# Fitting a nanobody to the helices of FliS

How does a binder grip a surface that is both oily and charged? On FliS, a flagellar secretion chaperone from Desulfitibacter, this mostly helical site mixes leucine, methionine and isoleucine with lysine, aspartate and serine. A nanobody must cover the hydrocarbon without stranding polar groups. All structures and binding outcomes here come from computation rather than measurement.

Target: MNAKLNAYKKNQVNTVSKEKLVLMLYDGAIKYLNKSLEVIDNNNPSEAHNHLISSQDIIIGLMSGINFEVGKLGEDLFNLYEYMHHRLVEANTTKDKDIVEEVLNMVKELREAWVQIIGTQKLQPKPYQDREAPATVAINQ

Starting nanobody: QVQLQESGGGLVQAGGSLRLSCAVSGITDSIFLEYWYRQAPGKQRELVAIILKGGTTFYADSAKGRFTISRDNTKNTVYLQMDNLKPEDTAVYYCNAQTRGGQYWGQGTQVTVSS

Modelled complex:
């Protein structure tokens, strides 16, 4: 009985928080990546390091929330985040602005796709739980 | 199985402070992020603050500048310091931990802010 109640509570929280959680993480990543670009130009590698570490932390958080029950879509999104993480590690090692801009553009595309998915779900009757990851849709376009 | 226990709630006057604690036990998998939600009577649950595994934090607009989320890894405890409390902060506060195996909630702690 308590396990079923706890599972029910988890499902309610996941439904409400997922939309806002993912948006806050994307917005945070965009913020820190932009800050890193600013301070790389100003020859402040220690501050650039801190912003890039925060960006990596955010990508790891996004990976932890992937629902693999959606099959290939979840796998593709996970692989994309893993690529972005590896690129950010390289960017931080080399202070390469082109790599930072590559990942920044990817996060912006992911955020836009996520906003569209949220808008579509709010406008339609919902026969199923939200299983689709927004990033795979954006990447495949 | 991961279990979370919130504490530190209570009755406080407007303008006062409270520090909520979330003790985490039963950790068998990596916790990637932890966060606080709150639910006021008759309202939907709202996200308050997030802390990521690497220490990066985020706050809802209603909490920015007044609330601080932190973690003590030696005690496996997440804190929410709430300053300059307002009557609209009255709610049950829940902590949450996200692992690869799912999300886990505590039972909640009541915060009541009187004017």
């Amino acid at each position: 009985m308590n396990a079923k109640l706890n599972a029910y509570k988890k499902n309610q929280v996941n439904t409400v928080s997922k939309e806002k959680l993912v948006l806050m993480l994307y917005d945070g990543a965009i913020k820190y990546l932009n800050k890193s670009l600013e301070v790389i130009d100003n020859n402040n590698p220690s501050e650039a390091h801190n912003h890039l570490i925060s960006s990596q932390d955010i990508i790891i958080g996004l990976m932890s929330g992937i629902n693999f029950e959606v099959g290939k879509l979840g796998e593709d999104l996970f692989n994309l985040y893993e690529y972005m993480h590896h690129r950010l590690v390289e960017a931080n090692t080399t202070k390469d602005k082109d790599i930072v801009e590559e990942v920044l553009n990817m996060v912006k595309e992911l955020r836009e796709a996520w906003v569209q998915i949220i808008g579509t779900q709010k406008l339609q009757p919902k026969p199923y739980q939200d299983r689709e990851a927004p990033a795979t849709v954006a990447i495949n376009q | 199985q991961v279990q979370l226990q919130e504490s530190g709630g209570g009755l406080v006057q407007a303008g006062g402070s409270l520090r909520l604690s979330c003790a985490v036990s039963g950790i068998t998998d990596s916790i990637f992020l932890e966060y606080w939600y709150r639910q006021a009577p008759g309202k939907q649950r709202e996200l308050v603050a997030i802390i990521l595994k690497g220490g990066t934090t985020f706050y809802a607009d209603s909490a920015k500048g007044r609330f601080t989320i932190s973690r003590d890894n030696t005690k496996n405890t997440v804190y929410l310091q709430m300053d300059n409390l307002k009557p609209e902060d009255t709610a049950v506060y829940y902590c949450n931990a996200q692992t690869r195996g799912g999300q886990y909630w505590g039972q909640g702690t009541q915060v009541t802010v009187s004017s």

Numbering runs sequentially along each chain. Each mutant is compared with the parent, the best design so far.

## Q103E

Is the Q103E mutant going to bind the target worse? Prediction: no, about equally.

Gln103, in the binder's CDR3, only grazes target Lys10. Glutamate forms a salt bridge with target Lys18 as the pose shifts. That pairing may only repay the cost of taking both charges out of water. The parent stays.

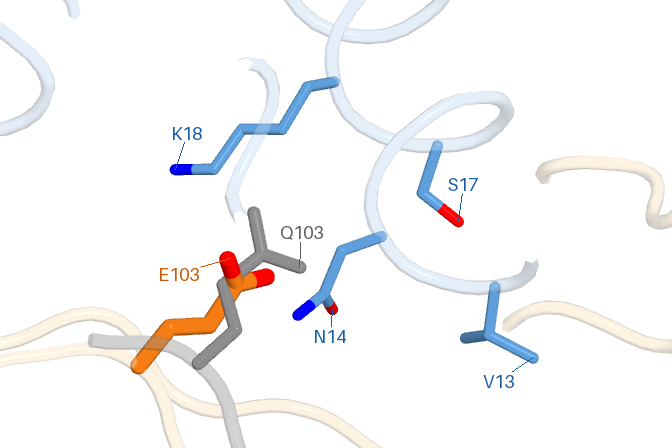
Q103E near target Asn14 and Lys18, with the old side chain gray, the new one orange and target residues blue. Here and below, any dashes link polar atoms that lie close in one sampled model; some don't hold up in repeat predictions, and the text doesn't count them.

## Y35F+G102T+Q103E

Would Y35F+G102T+Q103E bind better or worse than the parent? Prediction: far better.

In CDR1, Tyr35 has no consistent contact, whereas Phe35 rests against target Leu21. Neither CDR3 substitution makes a lasting contact. The binder resettles, its Thr56 reaching target Ile58. Shedding a hydroxyl plausibly suits the oily Leu21, but no mutant tests Y35F alone. All three substitutions carry forward.

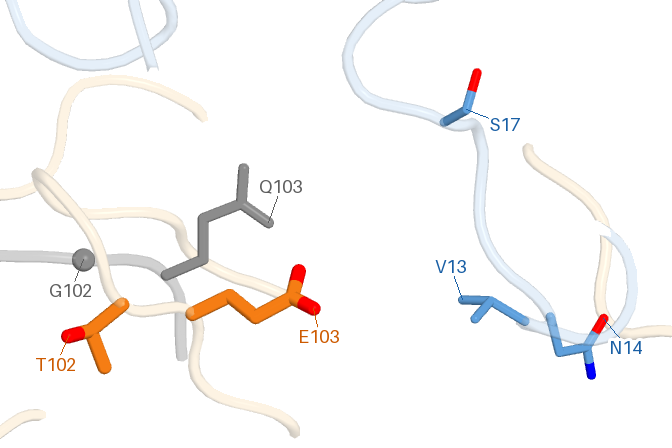
Q103E and G102T with target Val13, Asn14 and Ser17.

## R100L

Does R100L make the binder less effective? Prediction: yes, far less effective.

Arg100 in CDR3 skims target Met63 and Ser64. Leucine presses on Ser64, but the pose moves, and binder Leu52 loses target Leu25 while other contacts come and go. The rearrangement may be costly, though the contacts give no clear cause. Arginine stays.

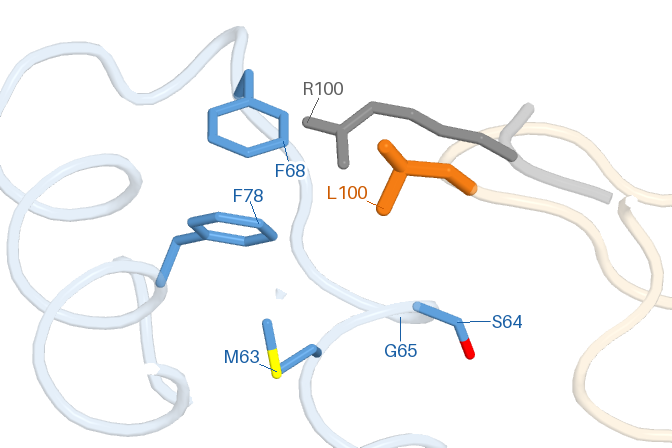
R100L with target Met63, Ser64 and Phe78.

## L52S

Does L52S gain or lose affinity? Prediction: it loses a great deal.

Leu52 in CDR2 lies against target Leu25, Asp57 and Ile58. With serine, the model cannot place the binder confidently, so there are no new contacts to trust. A small polar group presumably leaves this largely hydrophobic patch unfilled. Leucine stays.

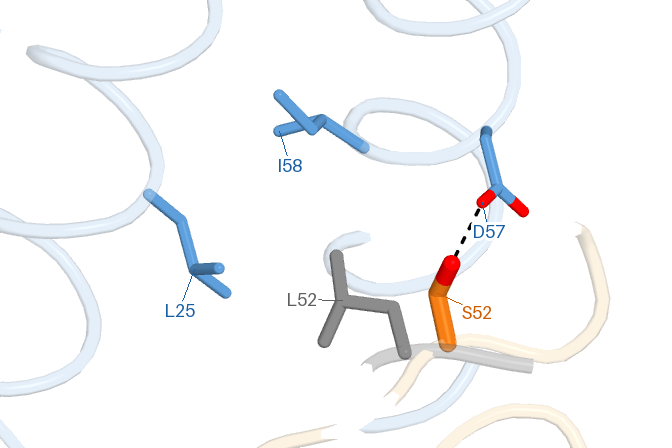
L52S with target Leu25, Asp57 and Ile58.

## F32E

If F32E is made, does binding suffer? Prediction: yes, it suffers.

Phe32 in CDR1 covers target Ser64 and Gly65. Glutamate keeps only Ser64, and the pose shifts. The likely cost is trading a broad ring for a charge with no partner. The parent stays.

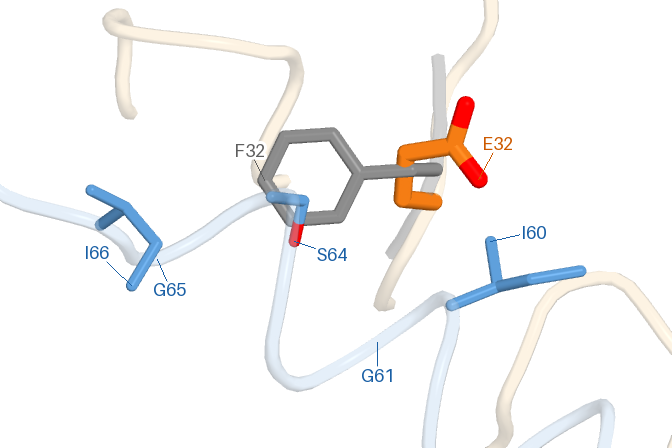
F32E with target Ile60, Ser64 and Gly65.

## L33Y+T56A+T57V

Is L33Y+T56A+T57V going to bind worse? Prediction: yes, worse.

In CDR1, Leu33 only brushes target Leu21. Tyrosine covers target Leu21, Leu25 and Gly61, and hydrogen-bonds to the Gly61 backbone. In CDR2, however, Ala56 loses threonine's packing and side-chain hydrogen bond to target Asp57, keeping only the backbone bond. Val57 loses a faint contact with target Tyr32. The CDR2 losses may outweigh the tyrosine's gains, and nothing carries forward.

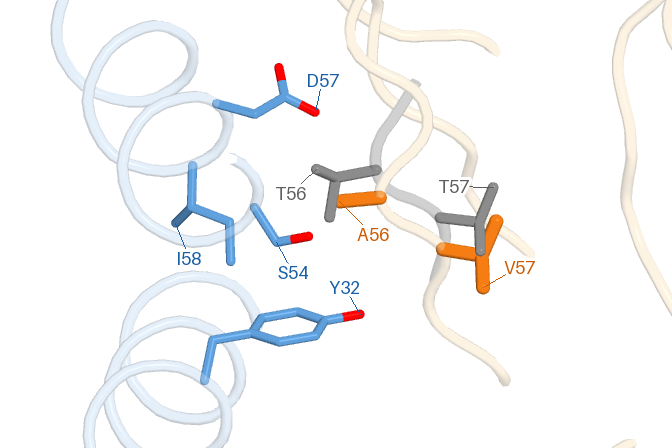
T56A and T57V with target Tyr32, Asp57 and Ile58.

## L33M

Would L33M bind better or worse than the parent? Prediction: better.

Where leucine grazes target Leu21, methionine settles against target Gly61 in a shifted pose. Glycine leaves the helix backbone exposed, and a flexible, unbranched side chain may fit that shallow spot well. This mutant becomes the parent.

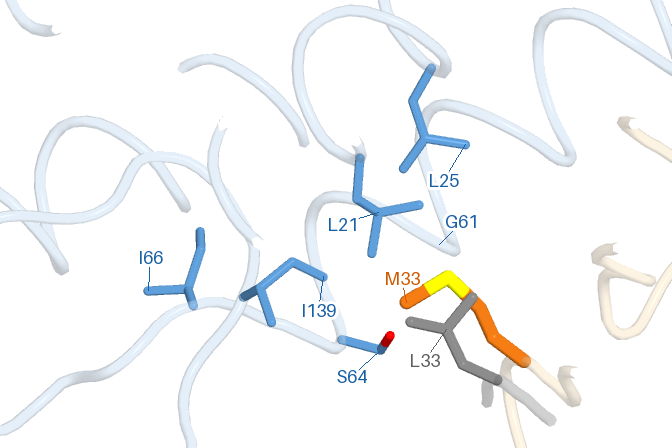
L33M with target Leu21, Leu25 and Gly61.

## G101F

Does G101F make the binder less effective? Prediction: yes, much less effective.

Gly101 in CDR3 forms a backbone-to-backbone hydrogen bond with target Ser64. Phenylalanine loses it and finds no stable contact. The loop probably needs glycine's small size or flexibility to approach so closely. Glycine stays.

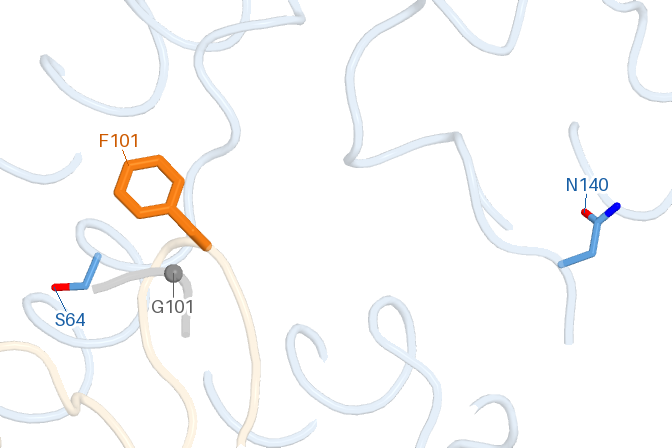
G101F with target Ser64 and Asn140.

## F58L

Does F58L gain or lose affinity? Prediction: it gains.

At this CDR2 position, both side chains touch target Met24, Leu25, Gly28 and Ile58. The smaller leucine may simply let the binder seat better: the pose shifts, binder Met33 reaches target Leu25, and framework Tyr37 and Gln44 meet target Ser17 and Val16, respectively. F58L carries forward.

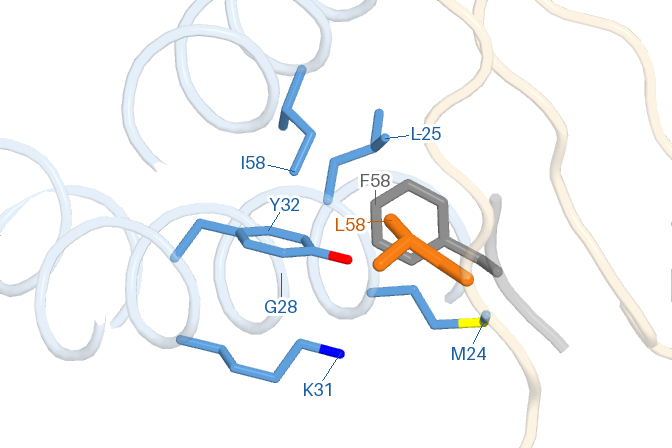
F58L with target Met24, Leu25, Gly28 and Ile58.

## I50H+Q98L+G101V

If I50H+Q98L+G101V is made, does binding suffer? Prediction: yes, severely.

Ile50 in CDR2 covers target Leu21 and Met24; histidine instead puts a polar ring against Met24 and Leu25. Binder residue 98 makes only glancing contacts either way. Val101 loses the backbone bond to target Ser64, echoing G101F, but its share of the damage cannot be separated. The parent stays.

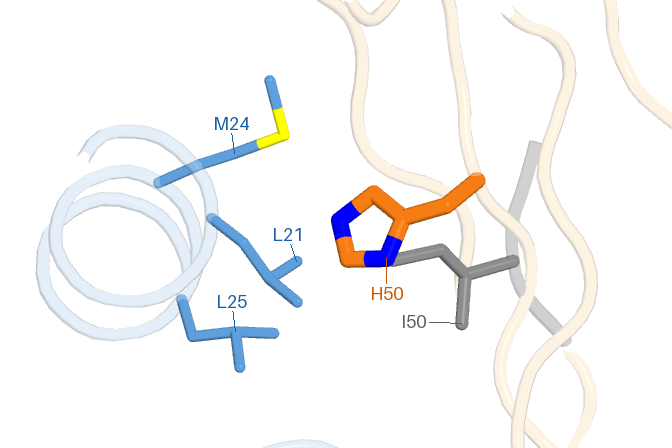
I50H with target Leu21, Met24 and Leu25.

## D29G+M33L+E103D

Is D29G+M33L+E103D going to bind worse? Prediction: no, about equally.

Binder residue 29 makes no lasting contact in either form. Leu33 keeps target Gly61 and exchanges Leu25 for Leu21, suggesting that methionine is not essential in this setting. Asp103 replaces glutamate's hydrogen bond to target Asn14 with a salt bridge to Lys18. The substitutions may be individually neutral or may cancel, and none is kept.

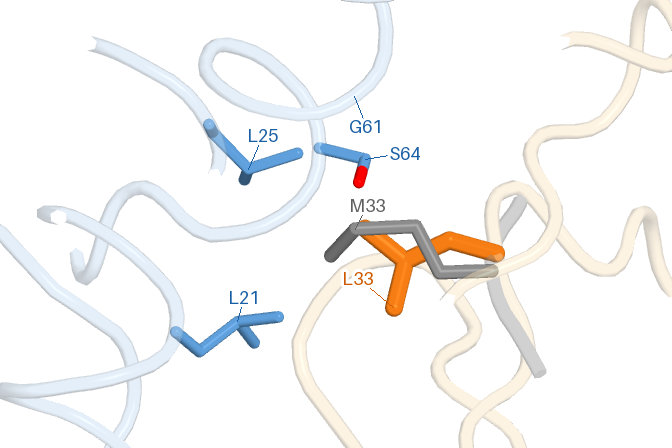
M33L with target Leu21, Leu25 and Gly61.

## F32Y

Would F32Y bind better or worse than the parent? Prediction: neither; about the same.

Both rings lie on target Ile60 and Ser64. The hydroxyl gains no hydrogen bond, so the ring appears to do the work. Phenylalanine stays.

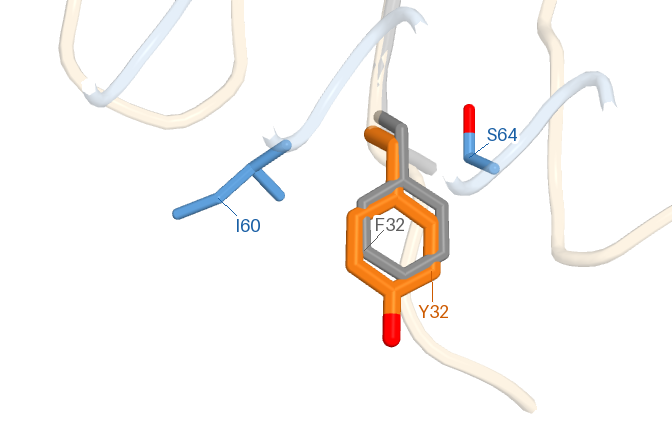
F32Y with target Ile60 and Ser64.

## T56A

Does T56A alone make the binder less effective? Prediction: yes, far less effective.

Binder Thr56 touches target Tyr32, Ser54, Asp57 and Ile58, and its hydroxyl bonds to Ser54 and Asp57. Alanine keeps the backbone bond to Asp57 and some packing, but loses both hydroxyl bonds along with Tyr32 and Ile58. Binder Gly101 also lets go of target Ser64. Threonine, which stays, seems suited to this mixed surface because it offers both a hydroxyl and a methyl.

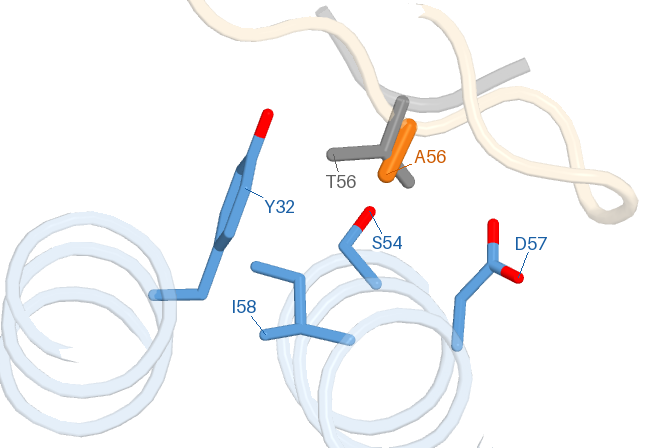
T56A with target Tyr32, Ser54, Asp57 and Ile58.

## R100W

Does R100W gain or lose affinity? Prediction: neither; affinity is conserved.

Tryptophan turns arginine's light contacts with target Ser64 and Phe78 into real packing, without net benefit. Charge therefore seems dispensable here, and leucine's earlier loss may reflect its shorter, branched shape. The parent stays.

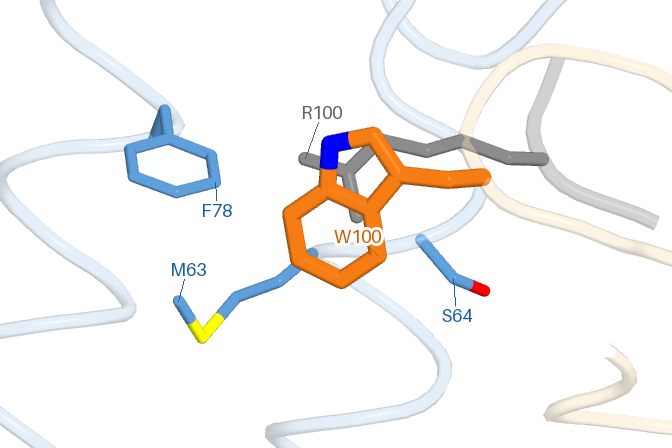
R100W with target Met63, Ser64 and Phe78.

## F32H+G55R+T57L

If F32H+G55R+T57L is made, does binding suffer? Prediction: no, it holds steady.

His32 keeps target Ile60, loses Ser64, and hydrogen-bonds to the target backbone at Asp57 and Gly61. Arg55 trades glycine's backbone bond to Asp57 for a salt bridge and touches target Ile53. Leu57 gains a backbone bond to target Tyr32, previously only grazed. Binder Gly54 also loses its bond to Asp57, so gains and losses may balance. The parent stays.

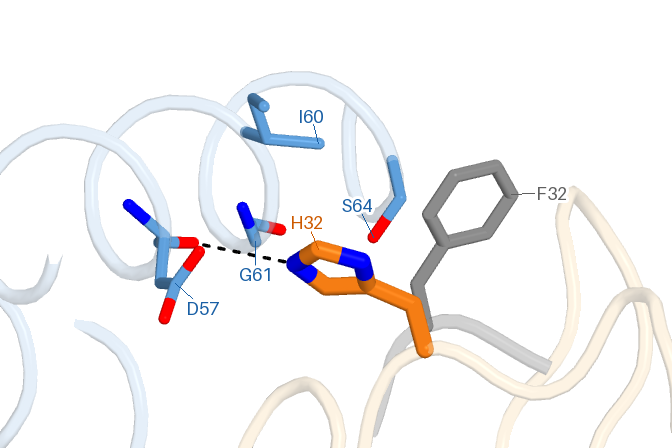
F32H with target Asp57, Ile60, Gly61 and Ser64.

## What this target wants

The best design carries L33M+Y35F+F58L+G102T+Q103E and is predicted to bind far better than the starting nanobody.

Final nanobody: QVQLQESGGGLVQAGGSLRLSCAVSGITDSIFMEFWYRQAPGKQRELVAIILKGGTTLYADSAKGRFTISRDNTKNTVYLQMDNLKPEDTAVYYCNAQTRGTEYWGQGTQVTVSS

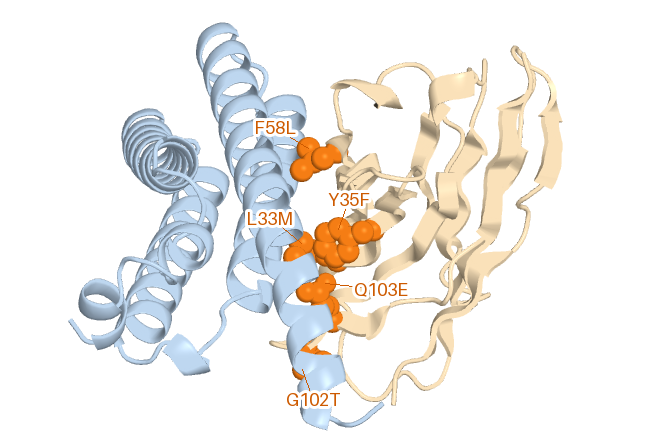
The final complex, with the target pale blue, the binder pale orange and side chains that differ from the start as orange spheres.

The predictions favor hydrophobic cover for target Leu21, Met24, Leu25 and Ile58, supplied by binder Met33, Phe35, Leu47, Ile50, Leu52 and Leu58. Fit appears to matter more than bulk, with leucine preferred to phenylalanine at binder position 58.

They also favor precise polar anchors: binder Thr56 bonding to target Ser54 and Asp57, with support from the neighboring CDR2 backbone, and binder Gly101 against the backbone of target Ser64. Binder position 32 suits an aromatic ring, and position 100 accepts arginine or tryptophan.

In the binder, they argue against serine at 52, alanine at 56, glutamate at 32, leucine at 100 and bulk at 101. Mutants that add salt bridges to target Lys18 or Asp57 bring no net predicted gain.